A nanobody against a RelE/ParE family toxin

The starting design is a 124-residue nanobody that sits against a mostly helical face of a type II toxin-antitoxin system RelE/ParE family toxin from Segatella copri. All structures and outcomes here are computed, not measured.

Target sequence: MEIKITWSTLAKQQLKDIGQYVADNFGERTANKSLERIVKKVNSLYVFPESGSFDKKYSTDSYTVRHLTIHPNVVYYIQFANQITIMAVAHEKQSPQTVSSMITRFIEHHTK

Starting nanobody: QVQLQESGGGLVQPGSSLRLSCAASGFTSFILSLHWVRQAPGKGPEWVSSILPLGWYTNYATSVKGRFSISRDNPSKTLYLQMNSLRPEDSAVYYCAARVSGGSGAGDDEFDYRGQGTQVTVSS

Numbering is sequential along each chain, with no antibody scheme. CDR2 supplies most of the nonpolar contact, with W56 against target W7, K12 and L15, and L52 and Y57 against target L35. Nearby, binder S50 and N59 hydrogen-bond to target N32, while binder S33 and R99 converge on target E36. Salt bridges also join framework K65 to target E28 and CDR3's D109 to target R29. Each candidate is made from, and compared with, the best design so far, which I call the baseline.

The first swap, D109T, sharply reduces predicted target engagement. Threonine cannot replace the aspartate's salt bridge to target R29, and the nanobody no longer has a reliable placement. The lost charge is a plausible cause.

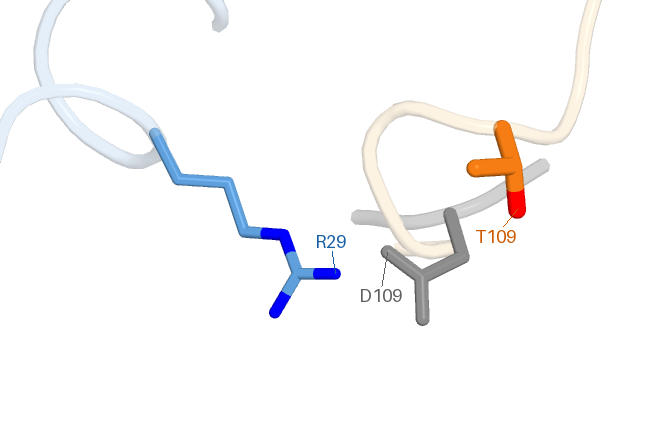
D109T beside target R29, with the old side chain in gray, the new one in orange and the target residue in blue. Here and below, any dashes link polar atoms that lie close in one sampled model; the text counts only contacts that most of the models share.

Under F111Y, predicted affinity goes up. Neither ring at this CDR3 position makes a lasting target contact, although binder W56 now also rests against target K16. The benefit is presumably indirect, and Y111 joins the baseline.

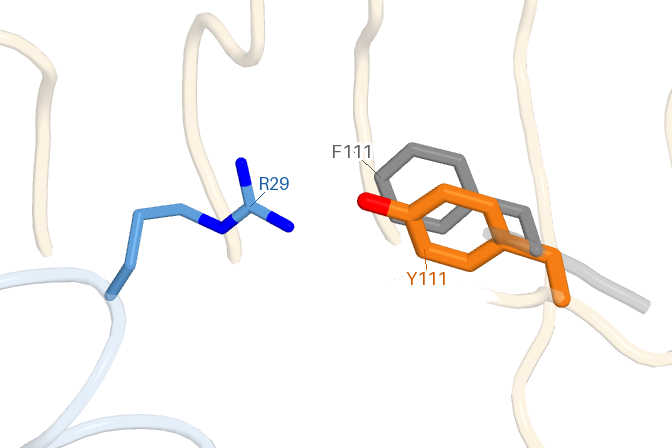
F111Y, shown with target R29.

In the presence of D109M, modelled binding appears greatly diminished. The salt bridge to target R29 is again removed, and no convincing pose emerges. With a long nonpolar side chain faring like a short polar one, the missing carboxylate is the likely common factor.

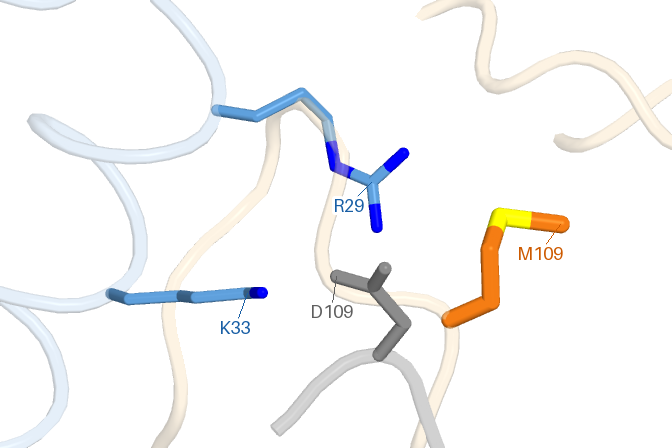
D109M laid onto the earlier design's pose, with target R29 and K33.

The N59G variant's predicted affinity is about the same. Glycine gives up the hydrogen bond to the backbone of target E28 and only grazes target E28 and N32. Binder S50 also loses its hydrogen bond, but binder Y57 gains one to the backbone of target G19 and settles against target N32, which may compensate. The baseline keeps N59.

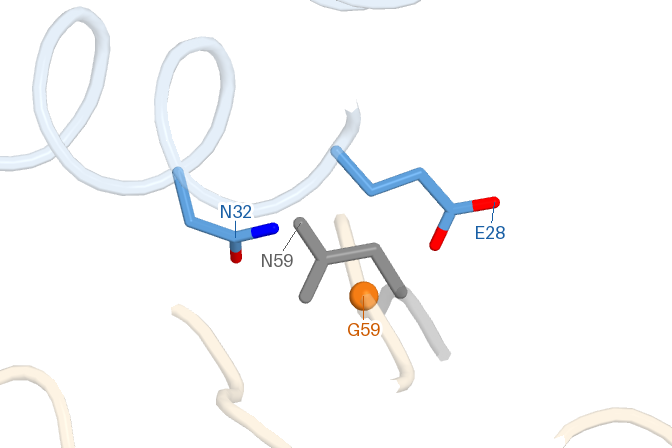
N59G beside target E28 and N32.

In the S50K variant, the binder's computed hold is far weaker. The serine hydrogen-bonds to target N32, whereas the lysine variant cannot be placed with confidence. I suspect there is too little room for a long, charged side chain.

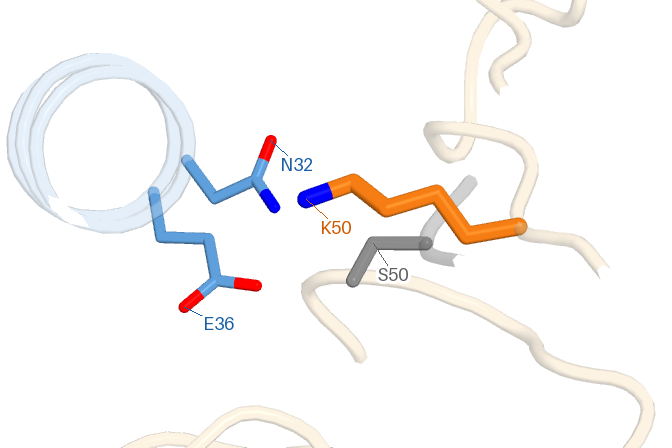
S50K with target N32 and E36.

Predicted affinity for the E110D variant goes up. The glutamate has no consistent partner, but aspartate, one methylene shorter, forms a salt bridge with target K33. Binder R99 now lies against that lysine too, and the acid may ease their repulsion. Binder D109 loses its bridge to target R29, so that particular pair seems dispensable in this arrangement. D110 is carried forward.

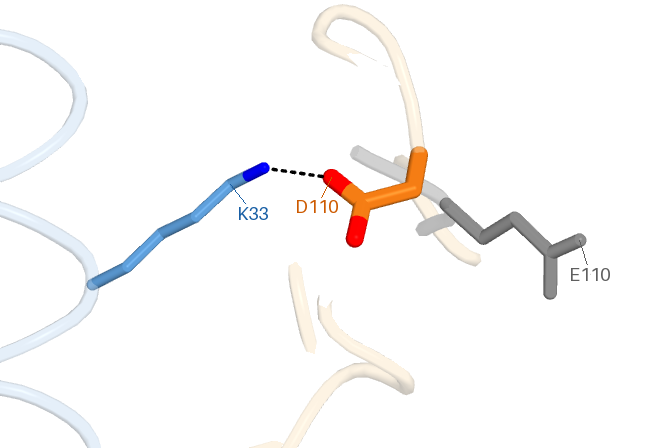
E110D beside target K33.

The effect of D108G is a large drop in predicted engagement. In the current baseline, binder D108 lies against target R29, making both a salt bridge and a backbone hydrogen bond. With glycine the pose becomes uncertain, perhaps through lost charge, a floppier CDR3, or both.

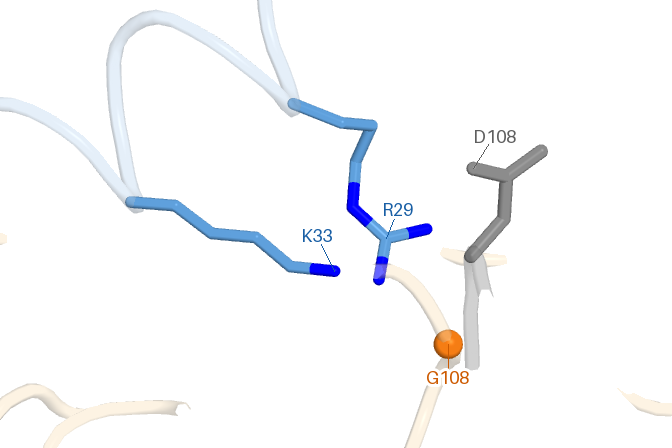
D108G with target R29 and K33.

Under R99G, computed affinity falls steeply. This CDR3 arginine lies across target K33 and E36 and pairs its charge with the latter. Glycine offers neither packing nor charge, which probably explains why no dependable complex emerges.

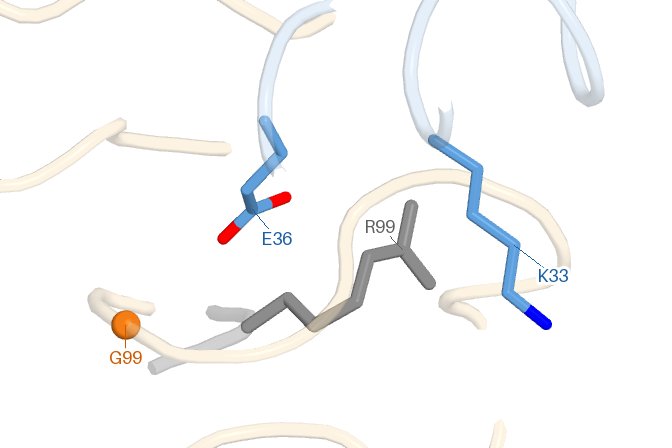
R99G with target K33 and E36.

With G102H, predicted binding appears diminished. Both residues only brush target K40, so the local contacts explain little. Elsewhere, binder I31 gains a backbone hydrogen bond to target N43, while binder R99 loses its packing against target E36. Histidine may be shifting CDR3 unfavorably.

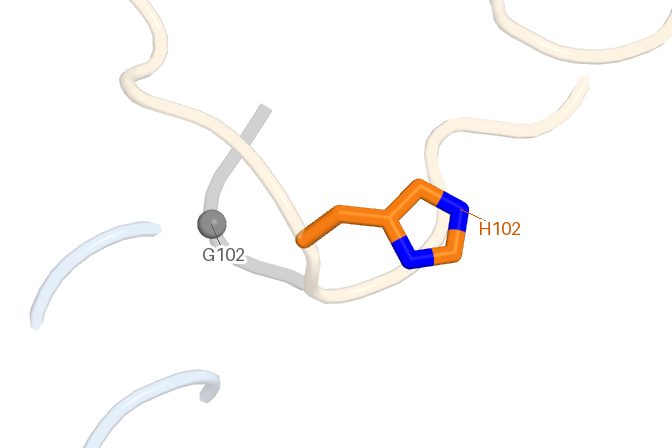
G102H, with the old binder laid onto the new pose and no target residue near enough to draw.

The L54I variant's predicted affinity increases. This CDR2 residue actually draws back from target W7, but in CDR1, F30 gains contact with target Y46, and L32 with target V39 and K40. The beta-branched side chain may reseat the loops enough to outweigh two losses, binder P53's contact with target V39 and binder D108's bridge to target R29. I54 enters the baseline.

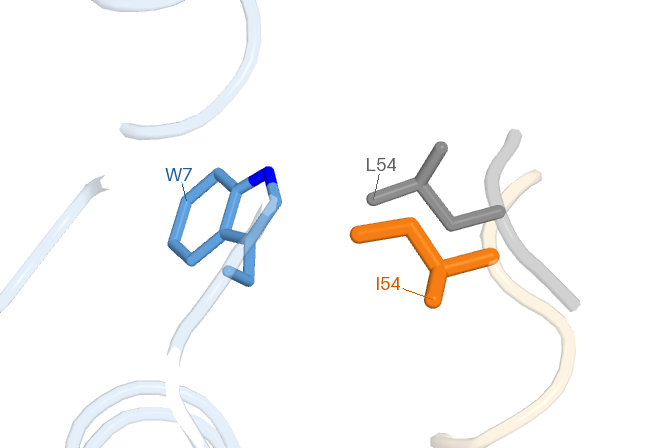
L54I beside target W7.

In the W56F variant, the modelled hold is weaker. Phenylalanine keeps the contacts with target K12, L15 and K16 and even adds target W7, but the new contacts of binder F30 and L32 disappear. The larger indole may help set an orientation that lets CDR1 reach the target.

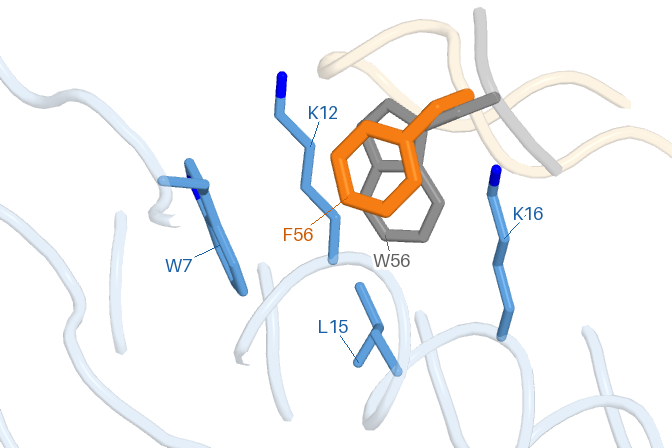
W56F among target W7, K12, L15 and K16.

Predicted affinity for I31L stays about the same. Leucine reaches target N43 and Y46, where the baseline's isoleucine has no stable contact, and CDR2 gains packing against target E36 and V39. However, binder F30 leaves target Y46 and binder L32 leaves target V39 and K40. It looks like an even trade, and I31 stays.

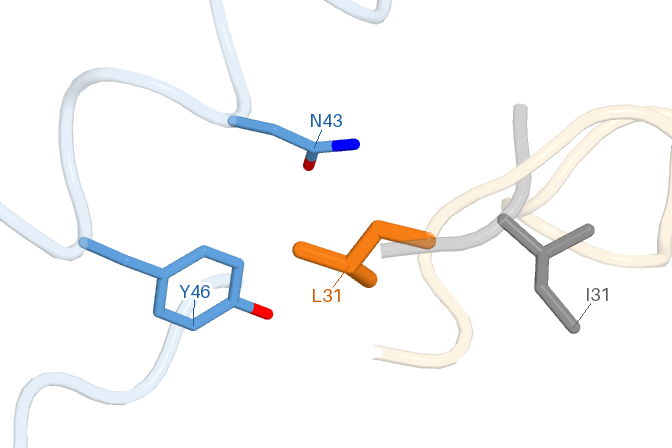
I31L beside target N43 and Y46.

S33H greatly reduces computed engagement. This CDR1 serine sits against target E36 and hydrogen-bonds to it, and with histidine there is no trustworthy pose. The ring is probably too bulky for a spot that suits a small hydroxyl.

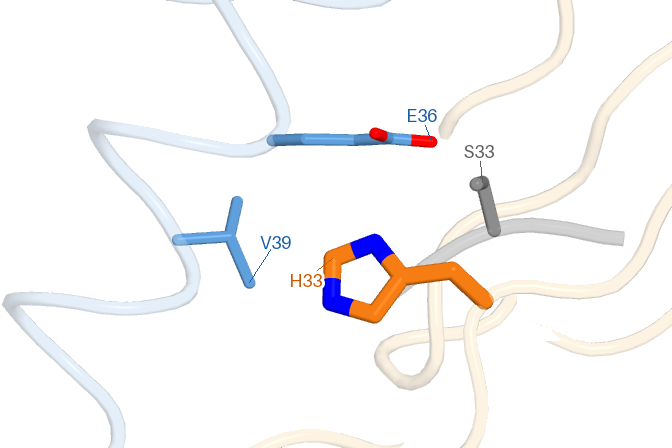
S33H with target E36 and V39.

Under P53S, expected affinity goes up. The proline has no persistent contact in this baseline and serine only skims target V39, but neighboring binder I54 now rests on that valine. Freeing the backbone may let CDR2 settle, despite lost hydrogen bonds from binder Y57 to target G19 and binder S101 to target N43. S53 is kept.

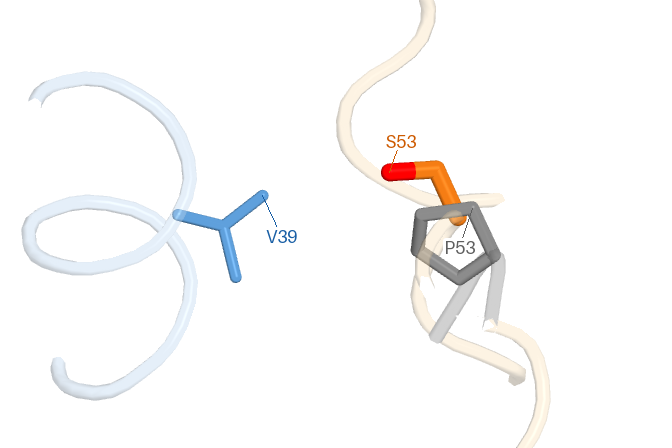
P53S beside target V39.

In the presence of R99A, predicted binding appears much diminished. Alanine hardly reaches target E36, giving up the salt bridge and the packing against target K33, and binder Y57 slips off target K16. Since alanine fares like glycine, extra backbone flexibility alone is an unlikely explanation.

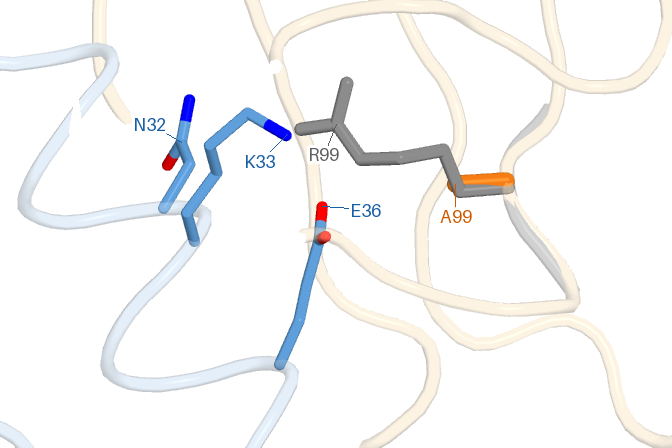
R99A with target N32, K33 and E36.

The N59D variant's computed affinity decreases sharply. Asparagine hydrogen-bonds to target N32 and to both the side chain and backbone of target E28. Aspartate keeps no regular contact, and binder F30, L32 and W47 lose packing too. Glycine was tolerated in an earlier baseline, so the likely problem is a negative charge beside target E28.

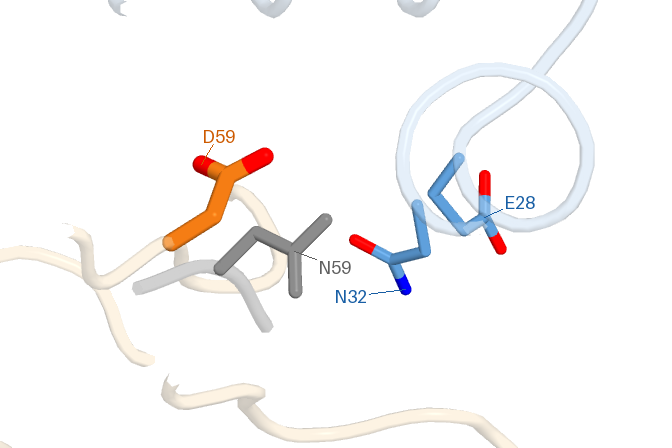
N59D beside target E28 and N32.

In the S50T variant, the predicted hold is essentially unchanged. Threonine preserves the hydroxyl and its hydrogen bond to target N32, adding some packing there without evident benefit. The baseline retains serine.

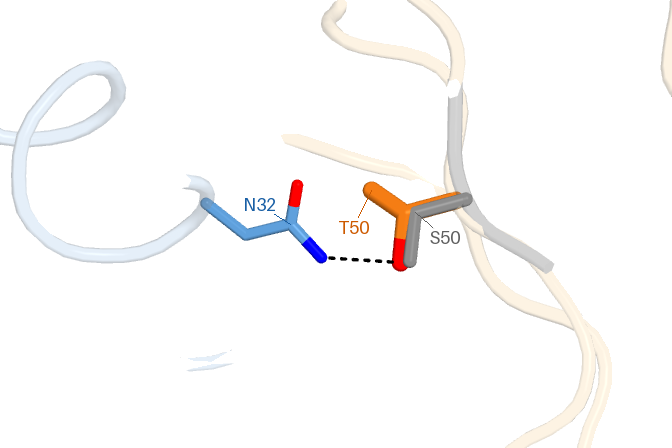
S50T beside target N32.

Predicted affinity for R99P goes far down. Proline keeps none of the arginine's contacts with target K33 and E36, and binder N59 loses its bond to the backbone of target E28. A new bridge from binder D110 to target R29 does not make up for this. All three replacements point to a need for arginine's reach and charge.

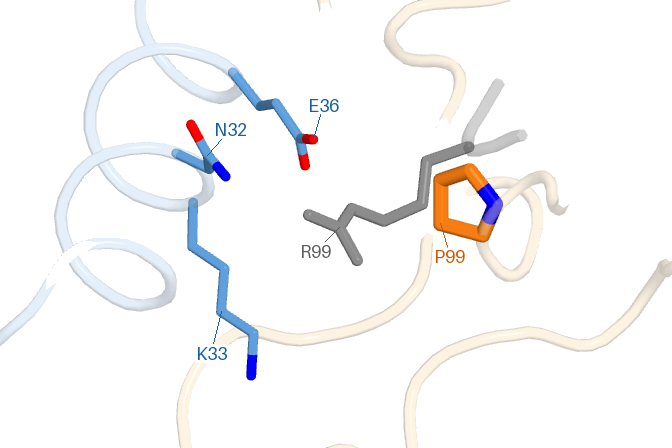
R99P with target N32, K33 and E36.

S50D strongly reduces modelled engagement. Aspartate still hydrogen-bonds to target N32, but binder L32 comes off target V39, binder W47 comes off target R29, and binder N59 loses its bond to the backbone of target E28. Taken with lysine and threonine, this suggests that the site needs a small, neutral side chain.

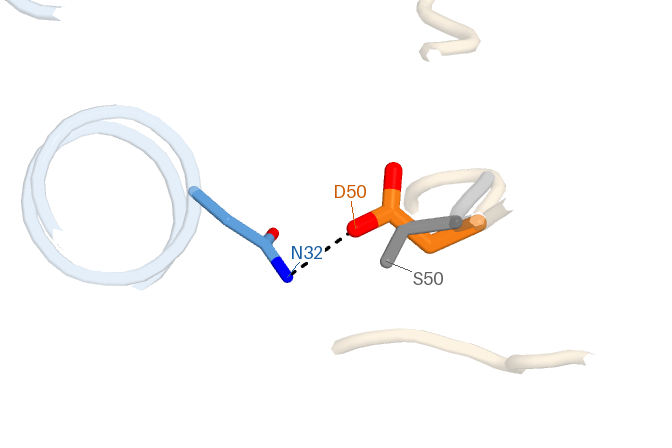
S50D beside target N32.

The best design overall is P53S/L54I/E110D/F111Y, which has a confidently modelled interface and is predicted to bind far better than the start.

Final nanobody: QVQLQESGGGLVQPGSSLRLSCAASGFTSFILSLHWVRQAPGKGPEWVSSILSIGWYTNYATSVKGRFSISRDNPSKTLYLQMNSLRPEDSAVYYCAARVSGGSGAGDDDYDYRGQGTQVTVSS

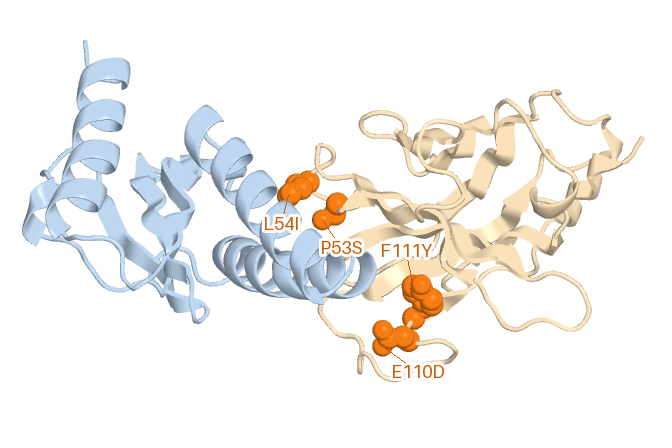
The final complex, with the target in pale blue, the binder in pale orange and the P53S/L54I/E110D/F111Y side chains as orange spheres.

The predictions favor a binder that fits closely around target N32, K33 and E36. That means arginine at binder position 99, a small serine at 33, serine or threonine at 50, and a neutral residue at 59. In CDR3 they favor aspartate at 110, facing target K33, and keeping the aspartates at 108 and 109, although neither retains a salt bridge in the final model.

Around that polar center they favor nonpolar packing: binder W56 over target W7, K12, L15 and K16, binder L52 and Y57 on target L35, binder I54 and L32 on target V39, and binder F30 on target Y46. Binder S53 and Y111 seem to help indirectly. The changes to avoid in the binder are charge at 50, an acid at 59, bulk at 33 or 102, a smaller ring at 56, and removal of R99 or the CDR3 acids at 108 and 109.